A nanobody on the strands of a bacterial cohesin domain

The surface this nanobody covered on its target, a bacterial cohesin domain-containing protein, was a patch of beta strands bordered by loops. A phenylalanine, two valines and a leucine made up its hydrophobic part, with a glutamine, glutamates and arginines nearby. All structures and binding effects described here are computed predictions, not laboratory measurements.

Target sequence: MRHSLFSLLFIALIIGGCTTNDDGNGPVQPVGQLNLSVEAQPPTIRADGISRLVIFVEMRQGEQAVNDSTQIILLNSIGTLQQGIIYTSGGVALDTLKSDTTAGSGWIIAYSQGLRDSVEIMFTALD

Starting nanobody sequence: EVQLVESGGGLVQAGGSLRLSCVASGITLGGKMNAWYRQPPGNERDWVATILRRGKAYADSVKGRFTVSRDNAKNTLYLQMNSLEPEDTATYYCWDNRNKIWGQGTLVTVSS

Computed backbone of the complex, before any changes:
Amino acid sequence: MRHSLFSLLFIALIIGGCTTNDDGNGPVQPVGQLNLSVEAQPPTIRADGISRLVIFVEMRQGEQAVNDSTQIILLNSIGTLQQGIIYTSGGVALDTLKSDTTAGSGWIIAYSQGLRDSVEIMFTALD
Amino acid sequence: EVQLVESGGGLVQAGGSLRLSCVASGITLGGKMNAWYRQPPGNERDWVATILRRGKAYADSVKGRFTVSRDNAKNTLYLQMNSLEPEDTATYYCWDNRNKIWGQGTLVTVSS
């Protein structure tokens, strides 16, 4: 029967279209969802103009850290940022914020690649 | 009852190692920021290490010697402390940022 060899050749041609990826030099996979989070530690400091808190930003793509040197922009409503523009290493970026001499609540916003997150901070009165 | 309980402190010779544990009850660690702080005798509480969802950060004074980790299945935060120095003598506290709570502390004394 001459037909059996024809059917096998058509099946083999379909398989050829599925082998376009090249995994030898790096991952070729769907990009995971970007996530960005910001935290302050401690979230409350004295309004003495010298106390500082540490700002932690984590950015992930799916479950993986984003590439090193990914830019994060920080905005703040109170206090003074040391850098304001920071870069990730292992998916983490740090900054510091110095308190004002005026007590009150405020926020820090982290922005990167169309994402943002915010955290509340507070400066406590001295008197 | 919500609490964090540190353990693993003690007396150790300089150059030695300790592993601190912080077991949470009444709350779940993970998915958020947890940290270790320390309070040297007669001093203010200082930041030591932070673990985020996956990333970690360390104070310059402990970088390369201390490692923070979290086991979500055991609801436990760890601090591995290697190459201990007398200046590491302090009461070590666990912090959970989501619930804004501190542990009771565990004393670490490093003798020269």

Residues are numbered sequentially along each chain, not by an antibody scheme. At the start, the target's Phe56 was surrounded by the binder's Met33 in CDR1, Trp47 in the framework, and Thr50, Leu52 and Ala57 in CDR2. The binder's Tyr37 and Thr50 hydrogen-bonded to target Gln41, its Asn97 to target Glu39, and the backbone of its Arg53 and Arg54 to target Glu58. Each variant carried edits to the nanobody and was compared with the working design, the best so far, from which it was made.

The first variant was K32I/G55K, and the modelled interface deteriorated. The binder's Lys32, in CDR1, had only grazed target Glu39, while Gly55, in CDR2, lay lightly against target Glu58 and Val92. The variant could not be placed reliably on the target. A lysine may have been too large for the glycine's spot, but the two edits could not be judged separately.

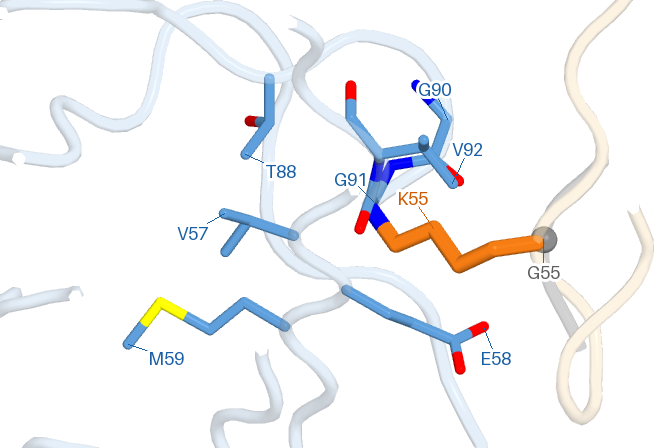
G55K laid onto the earlier pose near target Glu58, Gly90 and Val92, with the old side chain in gray, the new one in orange and target residues in blue. Each close-up shows one of several predicted models, with close polar atoms joined by dashes; the text counts only contacts that most of the models share.

K56A, in CDR2, also made the modelled interface deteriorate. The binder's Lys56 had merely brushed target Val92, yet trimming it to alanine left no dependable binding pose. So faint a contact does not explain the result.

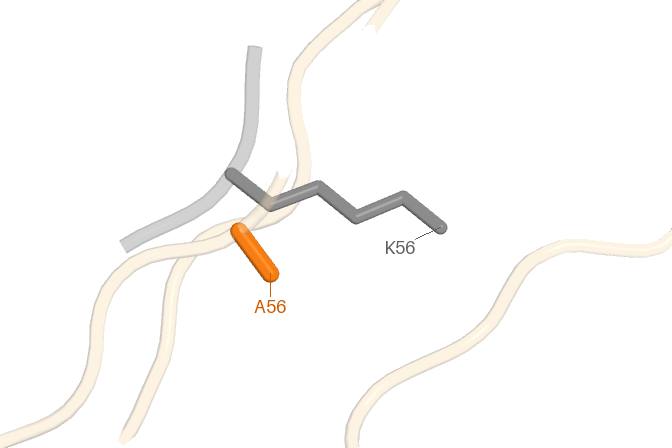
The K56A edit, with no target residue near enough to be drawn.

With M33H, the modelled interface deteriorated. The binder's Met33 had rested against target Glu39, Gln41 and Phe56, and with histidine there the docking became uncertain. A rigid, polar ring was probably a poor substitute for a flexible, nonpolar chain beside the phenylalanine.

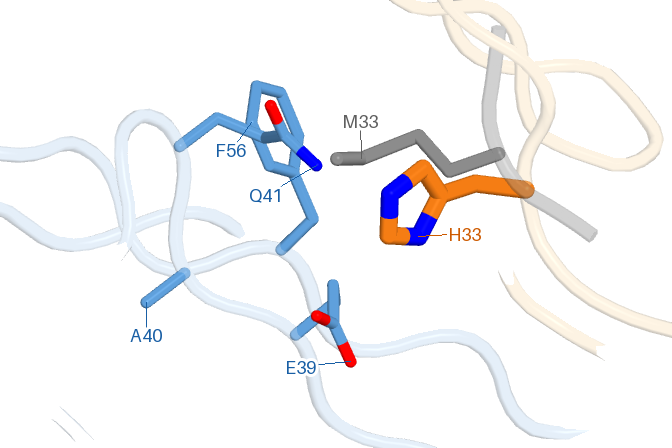
M33H beside target Glu39, Ala40, Gln41 and Phe56.

R54Y left the modelled interface essentially unchanged. The binder's Arg54 had hydrogen-bonded to target Glu58 through its own backbone, and also to the backbone of target Glu63. Tyrosine kept the first bond and traded the second for packing against target Arg60 and Glu63. The exchange seems to have been about even, and the edit was not carried forward.

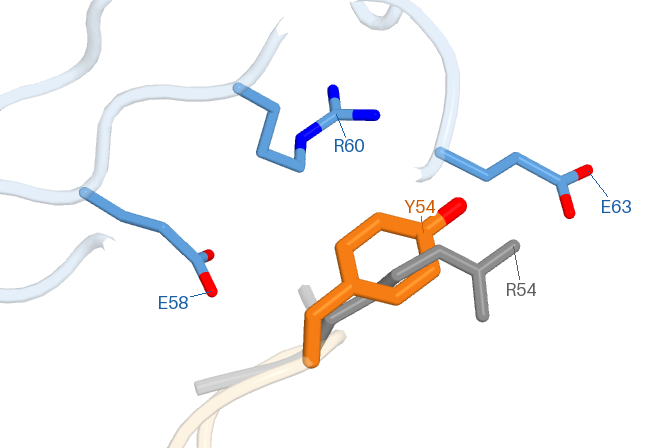
R54Y with target Glu58, Arg60 and Glu63.

The modelled interface deteriorated with T50N/R54D. The binder's Thr50 had bonded to target Gln41 and touched Phe56, while its Arg54 had bonded to target Glu58 and Glu63. No trustworthy pose emerged for the variant. Aspartate may have been repelled by those glutamates, although the threonine edit could also have been responsible.

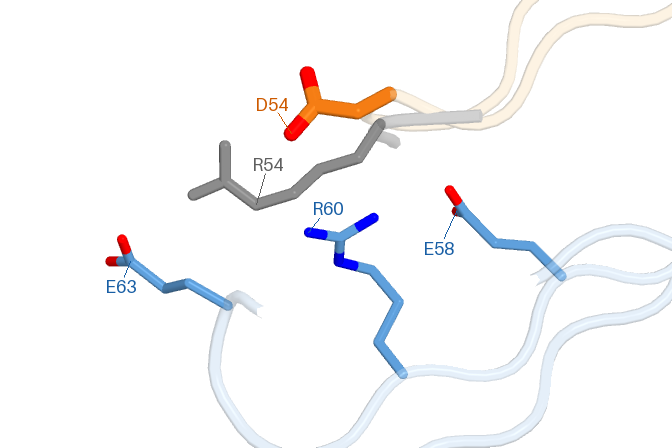
R54D near target Glu58, Arg60 and Glu63.

Next came K32I/N97G, and the modelled interface deteriorated. Glycine removed the CDR3 amide of Asn97, a hydrogen-bond partner of target Glu39, and isoleucine removed a positive charge near the same glutamate. The complex was no longer predicted with confidence, perhaps because that acidic spot had lost its polar company.

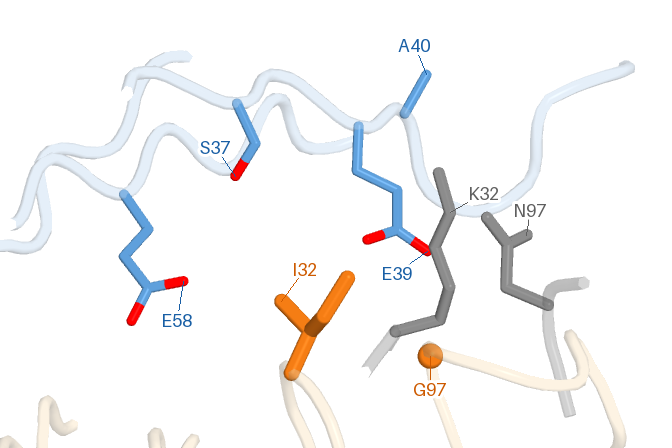
K32I and N97G with target Ser37, Glu39, Ala40 and Glu58.

A57I caused the modelled interface to deteriorate. The binder's Ala57 had sat against target Phe56 and Leu94, hydrophobic neighbours that would ordinarily suit isoleucine. The variant nevertheless found no convincing pose, which suggests there was room for a methyl group but not for a larger, branched chain.

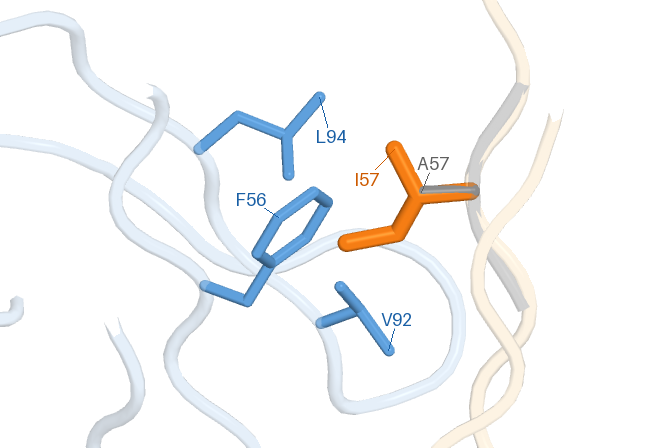
A57I laid onto the earlier pose, with target Phe56, Val92 and Leu94.

Under M33F/T50L, the modelled interface deteriorated. Both original binder residues had touched target Phe56, and Thr50 had also hydrogen-bonded to target Gln41. The new contacts could not be established. Leucine has no hydroxyl to offer the glutamine, and two bulkier side chains may have crowded each other over the target's ring.

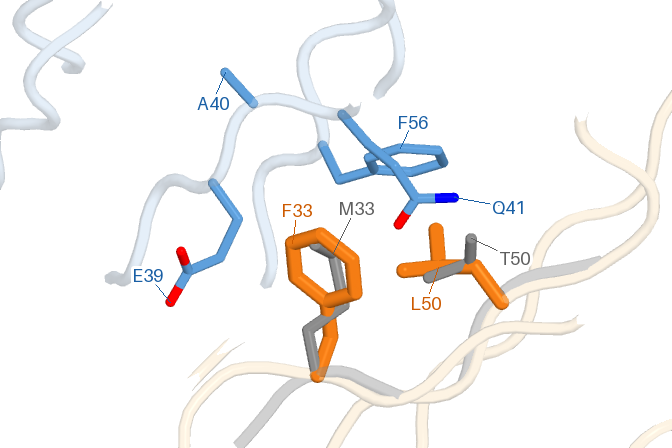
M33F and T50L laid onto the earlier pose, with target Glu39, Gln41 and Phe56.

M33R/L52G likewise led the modelled interface to deteriorate. The binder's Leu52 had lain across target Phe56, Glu58 and Val92, sharing the phenylalanine with Met33. The variant put a charge in place of one nonpolar side chain and deleted the other. Less hydrophobic cover is a plausible reason why it had no well-defined pose.

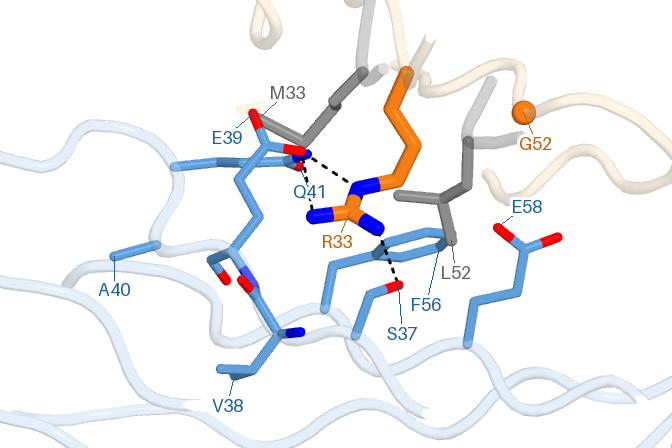
M33R and L52G among target Glu39, Gln41, Phe56 and Glu58.

When K32Y/M33G was tried in CDR1, the modelled interface deteriorated. Glycine had no side chain to fill the methionine's place against target Glu39, Gln41 and Phe56. A tyrosine next door, where lysine had hardly reached the target, apparently did not compensate, and the binder's placement was left in doubt.

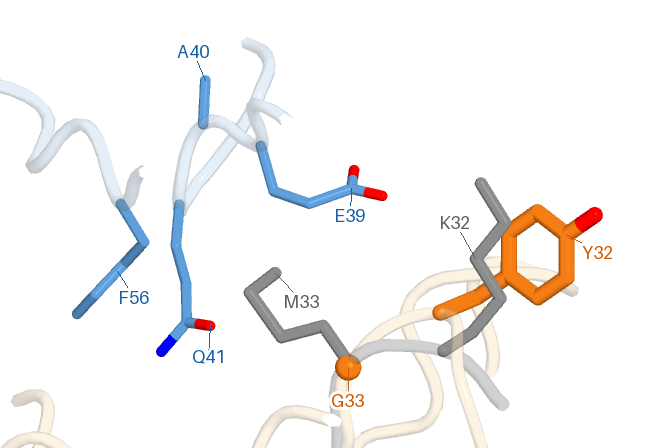
K32Y and M33G laid onto the earlier pose, near target Glu39, Gln41 and Phe56.

The modelled interface deteriorated with T50R/L52Y, too. Threonine and leucine had fitted against target Phe56, with the threonine also bonding to target Gln41. Both replacements were larger and may have held CDR2 away from the strands, though there was no reliable pose in which to check this.

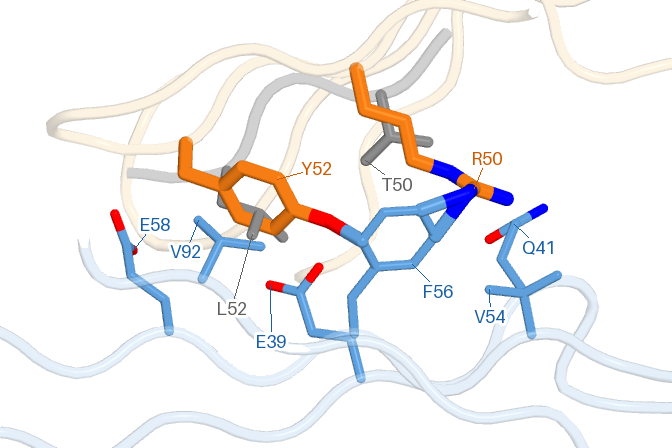
T50R and L52Y with target Gln41, Val54, Phe56, Glu58 and Val92.

T50N was then made alone, and the modelled interface deteriorated. Asparagine can form hydrogen bonds, yet the variant did not dock convincingly. Polarity alone therefore seemed insufficient: threonine's compact pairing of a hydroxyl and a methyl probably served target Gln41 and Phe56 at once. This edit could also account for the earlier T50N/R54D result.

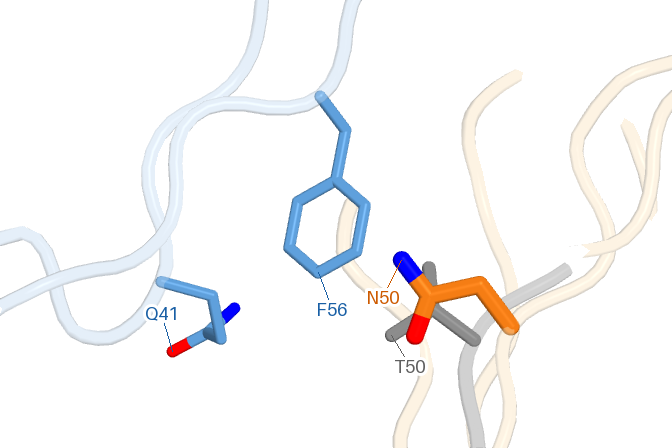
T50N beside target Gln41 and Phe56.

With T50S/L52W, the modelled interface deteriorated. Serine retained a hydroxyl that could in principle reach target Gln41, but tryptophan brought a broad double ring to where leucine had met target Phe56, Glu58 and Val92. The pose became uncertain, possibly through crowding, the loss of threonine's methyl, or both.

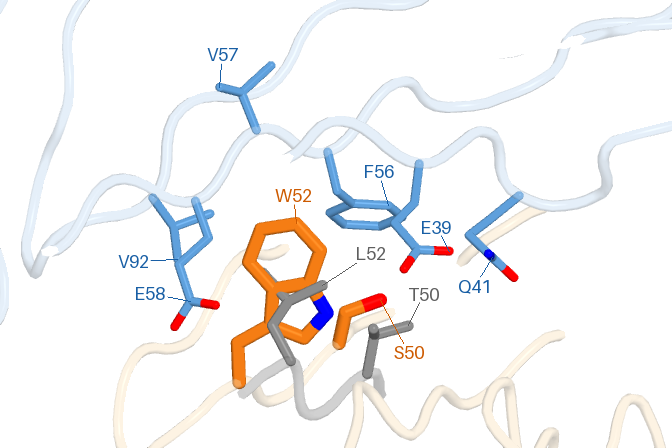
T50S and L52W with target Gln41, Phe56, Glu58 and Val92.

M33L improved the modelled interface greatly and became the working design. Leucine touched the same target residues as methionine had: Glu39, Gln41 and Phe56. Being nonpolar but less flexible, it may have filled that space more snugly.

The contacts that changed lay elsewhere. The binder's Trp95 and Lys100 came to rest on target Pro42 and Pro43, respectively, its Asn97 switched from bonding with target Glu39 to the backbone of target Ala40, and its Ala57 lost touch with target Leu94.

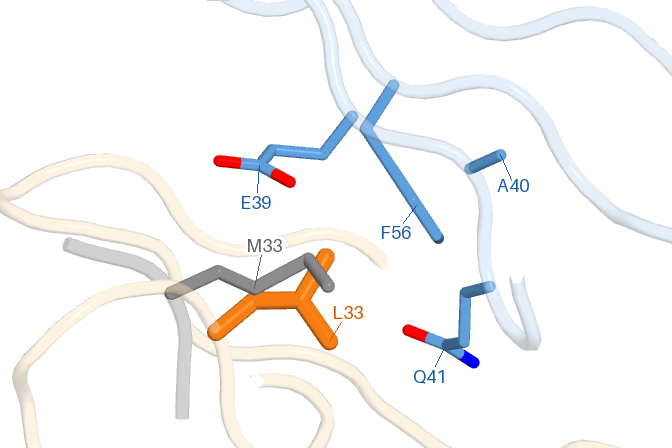
M33L beside target Glu39, Ala40, Gln41 and Phe56.

Adding K32Y/T50I to this working design made the modelled interface deteriorate sharply. The binder's Tyr32 kept lysine's contact with target Glu39 and added a hydrogen bond, while Ile50 stayed on target Phe56 but lost the bond to Gln41. Despite some gains elsewhere, the binder also lost packing of Leu33 on target Phe56, Tyr37 on target Gln41 and Trp95 on target Pro42. The missing hydroxyl is a likely contributor, though this pair did not isolate it.

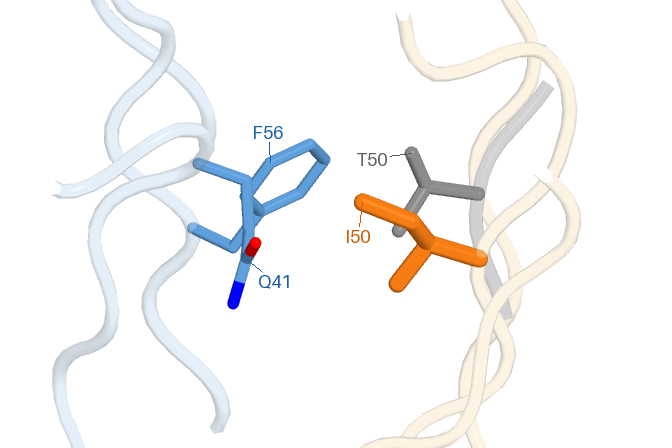
T50I beside target Gln41 and Phe56.

The modelled interface deteriorated with T50S/K100N. Serine preserved both the bond to target Gln41 and the contact with Phe56, whereas Asn100, in CDR3, gave up lysine's hold on target Pro43. The binder's Tyr37, Trp47 and Leu52 lost packing against target Gln41, Phe56 and Val92, respectively, and its Arg54 came near the like-charged target Arg60. These changes seem to have outweighed fresh contacts with target Glu39 and Leu94.

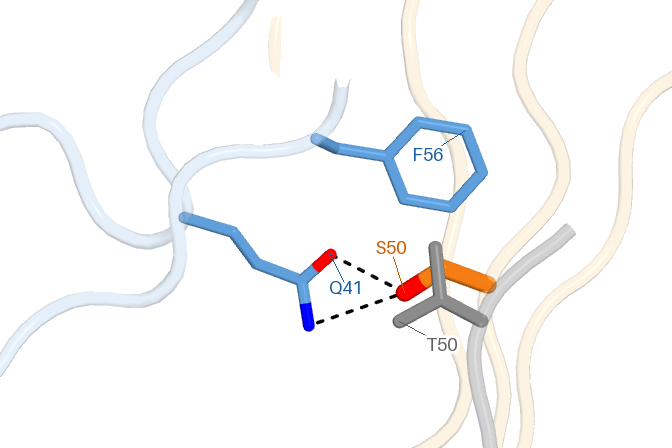
T50S beside target Gln41 and Phe56.

T50S/L52I brought a large deterioration in the modelled interface. The pose shifted, and this time Ser50 touched target Phe56 without bonding to Gln41. Ile52 also kept Phe56 but lost leucine's reach to target Glu58 and Val92, and the backbone of the binder's Arg54 let go of Glu58. Isoleucine branches closer to the backbone than leucine, so shape may have mattered even where the chemistry hardly changed.

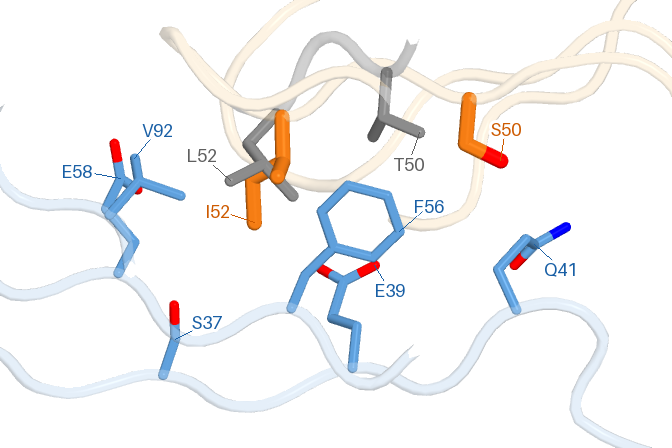
T50S and L52I with target Gln41, Phe56, Glu58 and Val92.

K56A was tried again, now alongside Leu33, and the modelled interface deteriorated severely. As before, the binder's lysine had only skimmed target Val92, and the alanine variant had no credible pose. Lys56 might support the shape of CDR2, but its target contacts offered no explanation.

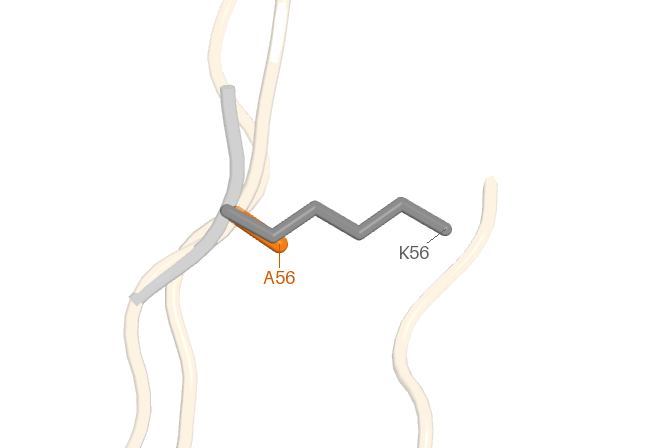
K56A laid onto the earlier pose, with no target residue near enough to be drawn.

With K32R/G55A, the modelled interface improved greatly, and both edits entered the working design. The binder's Lys32 had been resting on target Glu39, whereas Arg32 made no lasting contact. Gly55 had been making a backbone hydrogen bond to target Glu58, and Ala55 instead nestled against target Val92 and Leu94, a natural setting for a methyl group.

The pose shifted as well. The binder's Arg53 gained a salt bridge with target Glu58, its Trp47 moved from target Phe56 to Gln41 and Pro42, and its Tyr37 parted from Gln41. The alanine offers the more visible explanation, but neither edit was tested alone, so the credit belongs to the pair.

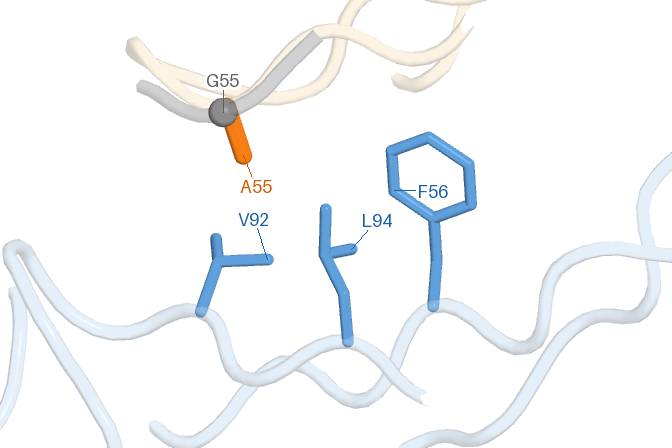
G55A with the old binder laid onto the new pose, beside target Phe56, Val92 and Leu94.

The best design overall was K32R/M33L/G55A, whose modelled interface was much improved over the start and was predicted with confidence.

Final nanobody sequence: EVQLVESGGGLVQAGGSLRLSCVASGITLGGRLNAWYRQPPGNERDWVATILRRAKAYADSVKGRFTVSRDNAKNTLYLQMNSLEPEDTATYYCWDNRNKIWGQGTLVTVSS

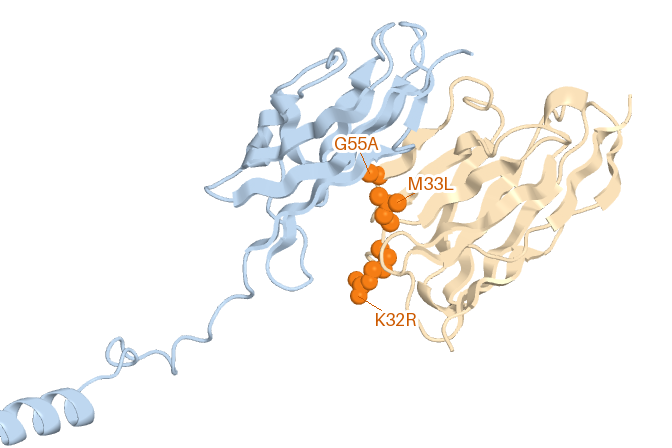
The whole final complex, with the target in pale blue, the binder in pale orange and the K32R, M33L and G55A side chains as orange spheres.

For this target, the predictions favored a close fit of modest, mostly nonpolar side chains around Phe56. On the binder, that meant leucine at 33 against target Glu39, Gln41 and Phe56, leucine at 52 spanning target Phe56, Glu58 and Val92, and alanine at 57 against target Val54 and Phe56. Alanine at 55, introduced together with arginine at 32, extended the cover over target Val92 and Leu94, while the framework's Trp47 lay on target Gln41, Pro42 and Val54.

The favored design also supplied polar partners around that patch. Its Thr50 hydrogen-bonded to target Gln41 while touching Phe56, its Asn97 bonded to target Glu39, and its Arg53 paired with target Glu58 and bonded to the backbone of Glu63. Binder position 54 tolerated tyrosine in the starting design, without predicted benefit.

The predictions disfavored histidine at binder position 33, asparagine at 50, isoleucine at 57 and alanine in place of Lys56, however peripheral that lysine looked. Every variant that replaced Thr50 or Leu52 fared worse, even with similar residues, although nearly all carried two edits. Variants that put large rings or new charges against the hydrophobic patch also did poorly, and the predicted gains came from small changes of shape that preserved the existing chemistry.